# A nanobody against holo-[acyl-carrier-protein] synthase

A protein surface made of β-strands beside a helix poses a mixed chemical problem. A partner must replace the water around exposed backbone groups, cover nonpolar side chains and accommodate the charges scattered among them. The site considered here, on holo-[acyl-carrier-protein] synthase from Burkholderiales, was of this kind.

Target sequence: MMIYPAKPAGIAGIGVDLLRLDRIERVYARYGEKFVHRILGPQEINKFRLRSQRDPQRGIRFLATRFAAKEAFSKAIGLGMHSPMTWSRMQTLNEPGGKPCVQLSEPLASWYAERFGKAHISVTDETDTVAAFVVVEALDLAPKNLTEANL

Starting nanobody (VHH) sequence: EVQLLESGGGEVQPGGSLRLSCAASGFTFSSNAMSWYRQAPGKQREWVSYISSGGSTKYAESVKGRFTISRDNAKNTLYLQMSSLRAEDTAVYYCAKVVLIVTSRGVEPTPEVWGQGTLVTVKP

Residues are numbered sequentially along each chain, without an antibody numbering scheme. All structures and effects on binding came from computation, and none was measured.

The starting binder engaged mainly through its third complementarity-determining region, CDR3. Its Leu100 and Val102 formed backbone hydrogen bonds with target Leu104 and Val102, respectively, while its Thr103 and Ser104 paired with the backbone of target Ala119. Binder Arg105 made a salt bridge with target Glu95, and binder Ser53, in CDR2, hydrogen-bonded to target Glu106.

1. The first candidate carried E108S, at a CDR3 glutamate with no steady target contact. The change was predicted to stabilize the complex and was kept. Binder Ser108 lay against target Ala149, the backbones of binder Arg105 and Val107 bonded to target Asn150, and binder Ser104 met target His120. Removing an unpaired negative charge may have eased the approach of the target's C-terminal tail, which contains Glu148.

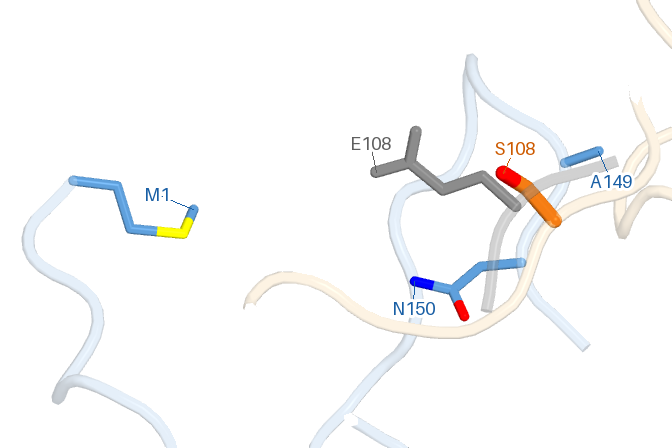
The E108S change, with the old side chain in gray, the new one in orange and target Met1, Ala149 and Asn150 in blue. Here and below, any dashes link polar atoms that lie close in one sampled model; the text counts only contacts that most of the models share.

2. R105Y replaced the CDR3 arginine that paired with target Glu95 and bonded through its backbone to target Asn150. A less stable complex was predicted, so arginine stayed. The tyrosine rested against target Lys99, the pose shifted, and binder Trp47, Tyr50 and Lys58 lost contacts with the target's tail. The salt bridge, which a neutral ring cannot supply, probably helped to orient the nanobody.

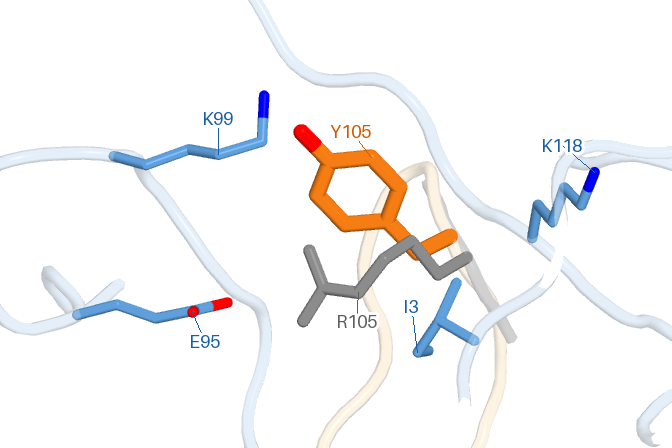
R105Y with target Ile3, Glu95, Lys99 and Lys118.

3. In G106Y, an aromatic residue took the place of a CDR3 glycine that only grazed target Lys118 and Asn150. This was predicted to destabilize the complex and was dropped. The tyrosine hydrogen-bonded to target Glu95 and touched target Asn150, but binder Arg105 came close to the like charge of target Lys99, and packing against target Glu106 and Leu151 was lost elsewhere. Fitting a ring into the loop may have cost more than its contacts returned.

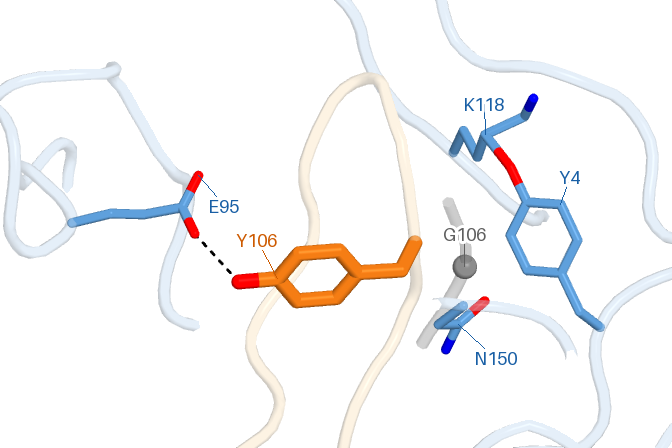
G106Y with target Tyr4, Glu95, Lys118 and Asn150.

4. Two CDR3 changes, S104Q and P109W, came together. The serine had bonded to target Lys99 and Ala119 and touched target His120, while the proline had rested on target Ala149 and Leu151. The pair was predicted to stabilize the complex, and both were carried forward. Binder Gln104 lost the bond to the lysine but kept the other contacts. Binder Trp109 covered Ala109 and Ser110 of the target helix, along with target Leu146, and binder Leu100 gained packing against target Leu104 and Ala113. Burial of the helix surface by the broad indole ring was a plausible cause, although this candidate did not separate the two changes.

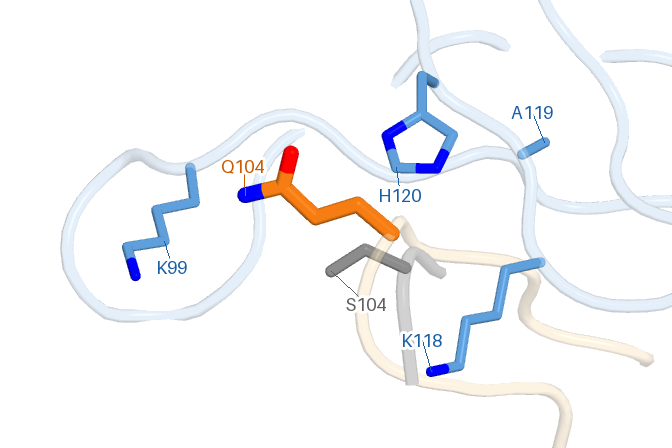
S104Q with target Lys99, Lys118, Ala119 and His120.

5. V102P altered the CDR3 valine that paired with the backbone of target Val102 and nestled against target Tyr112, Lys118 and Ala119. It was predicted to destabilize the complex severely and was rejected. The binder could no longer be placed reliably. Proline lacks an amide hydrogen and restricts backbone geometry, so it probably broke the strand pairing as well as the valine's packing.

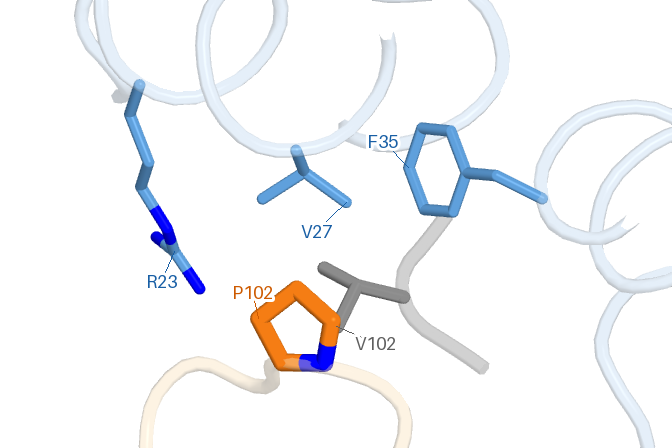
V102P, with the old binder laid onto the new pose and target Arg23, Val27 and Phe35 drawn.

6. The next change, S108P, fell on a CDR3 serine that now only brushed target Leu146. Predicted stability fell below that of the best design so far, and serine was retained. Proline made only glancing contact with target Asn150. Binder Ser53 lost its backbone hydrogen bond to target Glu106, and binder Thr103 left target Cys101, suggesting that a stiffer loop disturbed contacts some distance away.

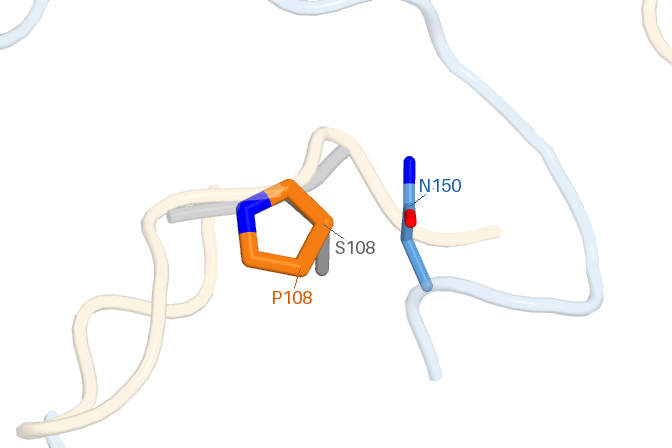
S108P with target Asn150.

7. T103V exchanged a hydroxyl for a methyl group at the CDR3 residue that touched target Cys101 and paired with the backbone of target Ala119. The prediction was a large destabilization, and the change was discarded. Valine preserved both interactions, so the contacts did not explain the result. The hydroxyl may have supported the loop's own conformation or favored a partly hydrated position.

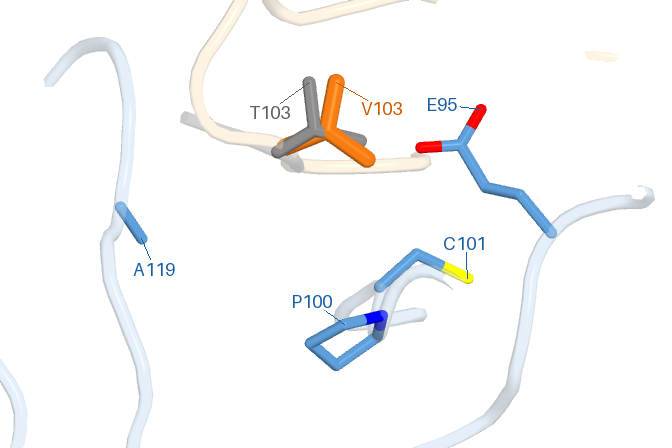
T103V with target Glu95, Pro100, Cys101 and Ala119.

8. This candidate combined S31D in CDR1 with W109R in CDR3. The serine had scarcely reached target Glu106, whereas the tryptophan lay across target Ala109, Ser110 and Leu146. Together the changes were predicted to destabilize the complex, and neither was kept. Binder Asp31 remained peripheral, binder Arg109 touched target Leu151 instead of the helix, and binder Ser53 lost its backbone bond to target Glu106. Uncovering the helix, placing an acid near a glutamate, or both could have been responsible.

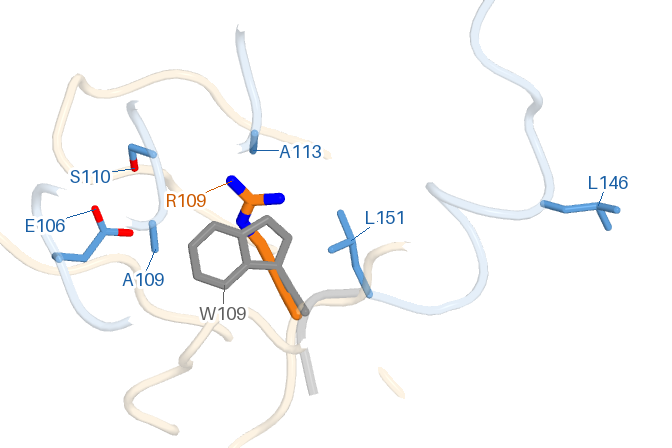
W109R with target Glu106, Ala109, Ser110, Ala113, Leu146 and Leu151.

9. W109V put a small nonpolar side chain in place of the same tryptophan, which had covered target Ala109, Ser110 and Leu146. The complex was predicted to be far less stable, and tryptophan remained. Valine contacted only target Leu151, while binder Leu100 lost target Ala113 and binder Ser53 again lost its backbone bond. Nonpolar character alone was apparently insufficient, and the position seemed to need the reach and flat area of the indole.

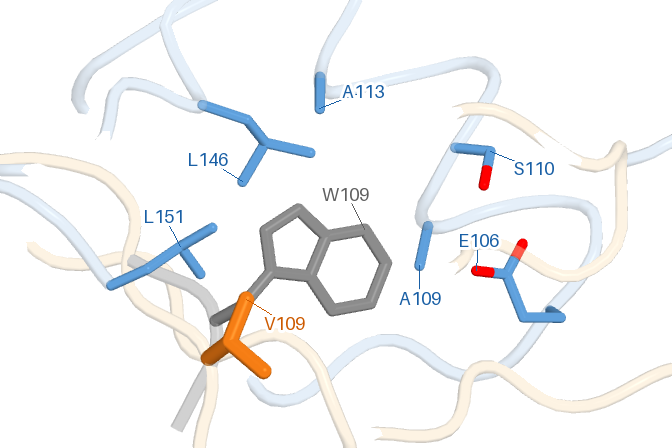
W109V with target Glu106, Ala109, Ser110, Ala113, Leu146 and Leu151.

10. With V107E, an acid replaced the CDR3 valine that sat against target Gly117. The change was predicted to destabilize the complex and was set aside. Glutamate kept that contact and added one with target Tyr112, but it found no salt bridge or hydrogen bond. The cost of partly dehydrating a carboxylate probably outweighed the added packing.

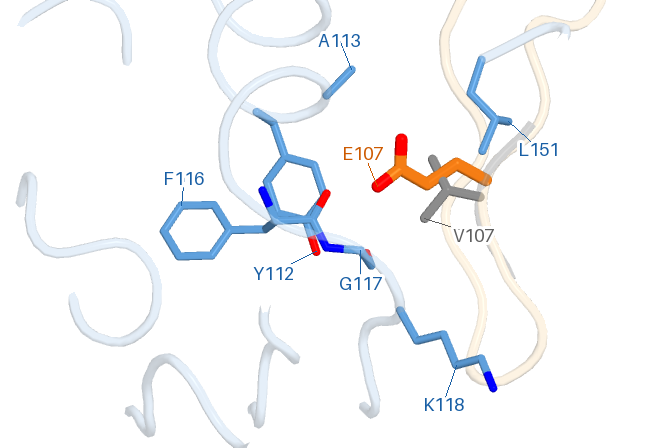
V107E with target Tyr112, Ala113, Phe116, Gly117, Lys118 and Leu151.

11. A33G in CDR1 was paired with G106D in CDR3, at residues that lightly touched target Glu106 and Lys118, respectively. Destabilization was predicted, leaving the best design so far unchanged. Both new residues stayed marginal, the aspartate formed no salt bridge with the lysine, and binder Ser53 lost its backbone bond to target Glu106. Adding or removing a glycine alters backbone freedom, so either change might have unsettled its loop.

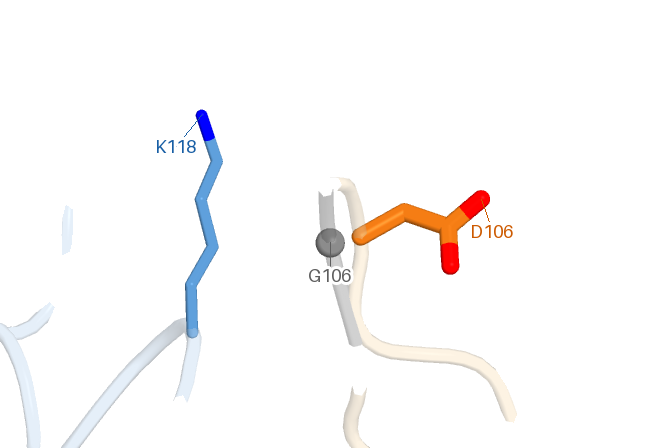
G106D with target Lys118.

12. L100D introduced a charge at the CDR3 leucine that paired with the backbone of target Leu104 and fitted among target Leu104, Ala109 and Ala113. It was predicted to destabilize the complex greatly and was not adopted. No dependable binding geometry emerged. A short, strongly hydrated carboxylate was presumably a poor match for this nonpolar patch between strand and helix.

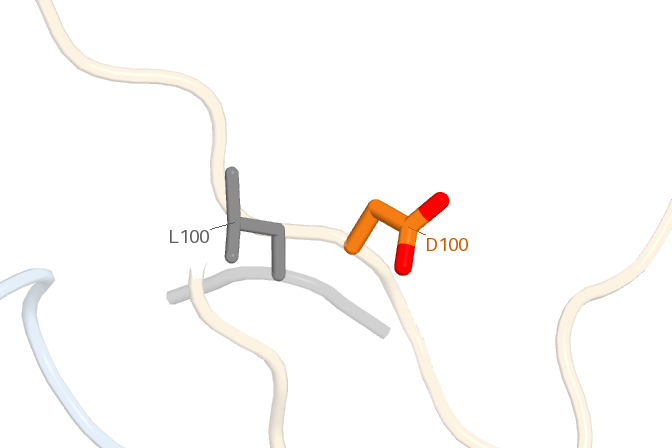
L100D, with the old binder laid onto the new pose and no target residue near enough to draw.

13. F29I changed a CDR1 phenylalanine that had no lasting contact with the target. This candidate was predicted to form a more stable complex and became the best design so far. Isoleucine made no steady contact either, but binder Trp47 and Tyr50 now met target Leu151, and binder Ser53 gained a hydrogen bond to target Glu106. The effect seemed indirect, perhaps arising from repacking within the nanobody.

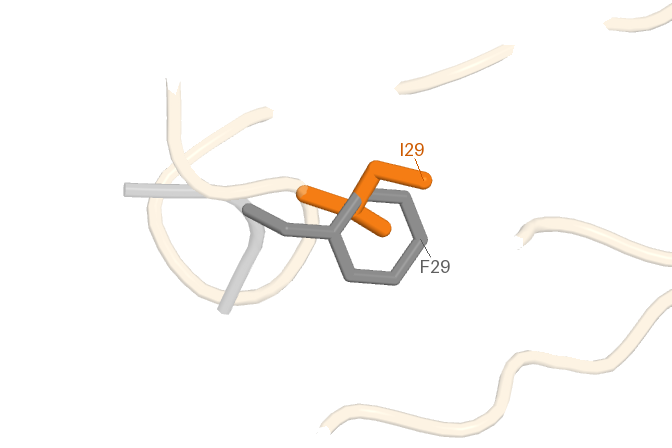
F29I, with no target residue near enough to draw.

14. Q104H and V107K were made together in CDR3. The glutamine had paired with the backbone of target Ala119 and touched target His120, and the valine had rested on target Gly117. Predicted stability was essentially unchanged, and neither change was retained. Histidine kept the glutamine's contacts and added target Lys99, while binder Lys107 hydrogen-bonded to the backbone of target Ala113 and Phe116. These bonds may merely have replaced bonds to water, or the two changes may have offset each other.

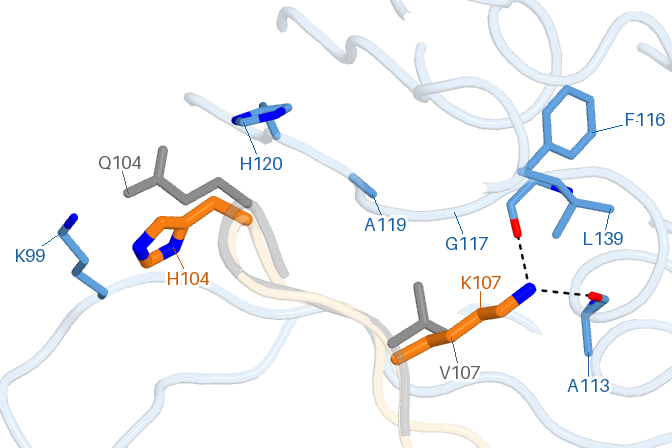
Q104H and V107K with target Lys99, Ala113, Phe116, Gly117, Ala119 and His120.

15. S108Y enlarged the CDR3 serine, which at this stage just reached target Glu148. The change was predicted neither to stabilize nor to destabilize the complex appreciably, so serine stayed. Tyrosine hydrogen-bonded to target Glu95, and binder Val102 gained contact with target Leu104. The position evidently had room for a ring, but an exposed hydrogen bond may have offered little net gain.

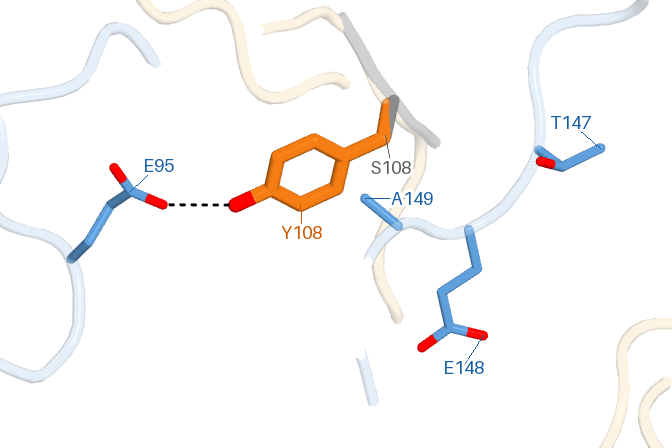
S108Y with target Glu95, Thr147, Glu148 and Ala149.

16. Y50R replaced a CDR2 tyrosine that hydrogen-bonded to target Ser110 and leaned on target Leu151. It was predicted to stabilize the complex and was kept. Arginine only skimmed target Leu146. Binder Trp47 and Trp109 lost contact with target Leu151, and the latter gained target Ala113. The indole may have settled more fully onto the helix, or the positive charge may have suited nearby target acids, although no salt bridge to the new arginine appeared.

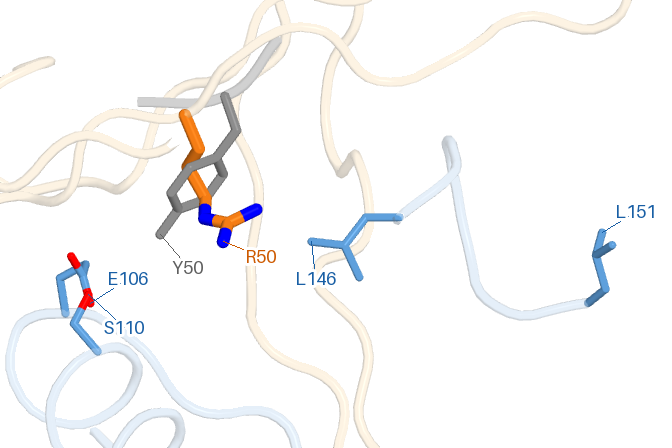
Y50R with target Glu106, Ser110, Leu146 and Leu151.

The best design overall carried F29I, Y50R, S104Q, E108S and P109W. It was predicted to form a far more stable complex than the starting nanobody, and its interface was modelled with confidence.

Final sequence: EVQLLESGGGEVQPGGSLRLSCAASGFTISSNAMSWYRQAPGKQREWVSRISSGGSTKYAESVKGRFTISRDNAKNTLYLQMSSLRAEDTAVYYCAKVVLIVTQRGVSWTPEVWGQGTLVTVKP

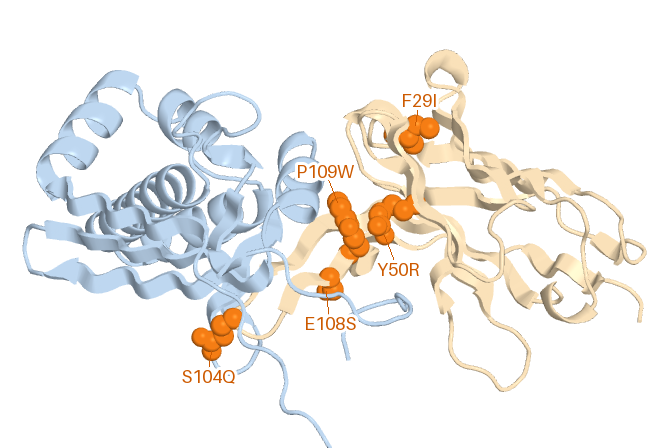
The whole final complex, with the target in pale blue, the binder in pale orange and the side chains that differ from the start as orange spheres.

For this target, the predictions favored a CDR3 that paired backbone to backbone with target Val102, Leu104 and Ala119, using binder positions 100 and 102 to 104. Nonpolar side chains completed this core, with binder Leu100 and Val102 lying between strands and helix and the large ring of binder Trp109 covering the helix surface. Threonine was strongly preferred to valine at binder position 103. At the margins, the favored design paired binder Arg105 with target Glu95 and binder Ser53 with target Glu106. Isoleucine at binder position 29 and arginine at 50 were also favored, apparently through indirect effects.

The predictions argued against proline at binder positions 102 and 108, acids at 100, 107 and 108, tyrosine in place of the binder's Arg105 or Gly106, and a small side chain at 109. Extra hydrogen bonds at the rim did not reliably improve predicted stability, whereas changes to the paired backbone and its nonpolar cover brought large predicted losses.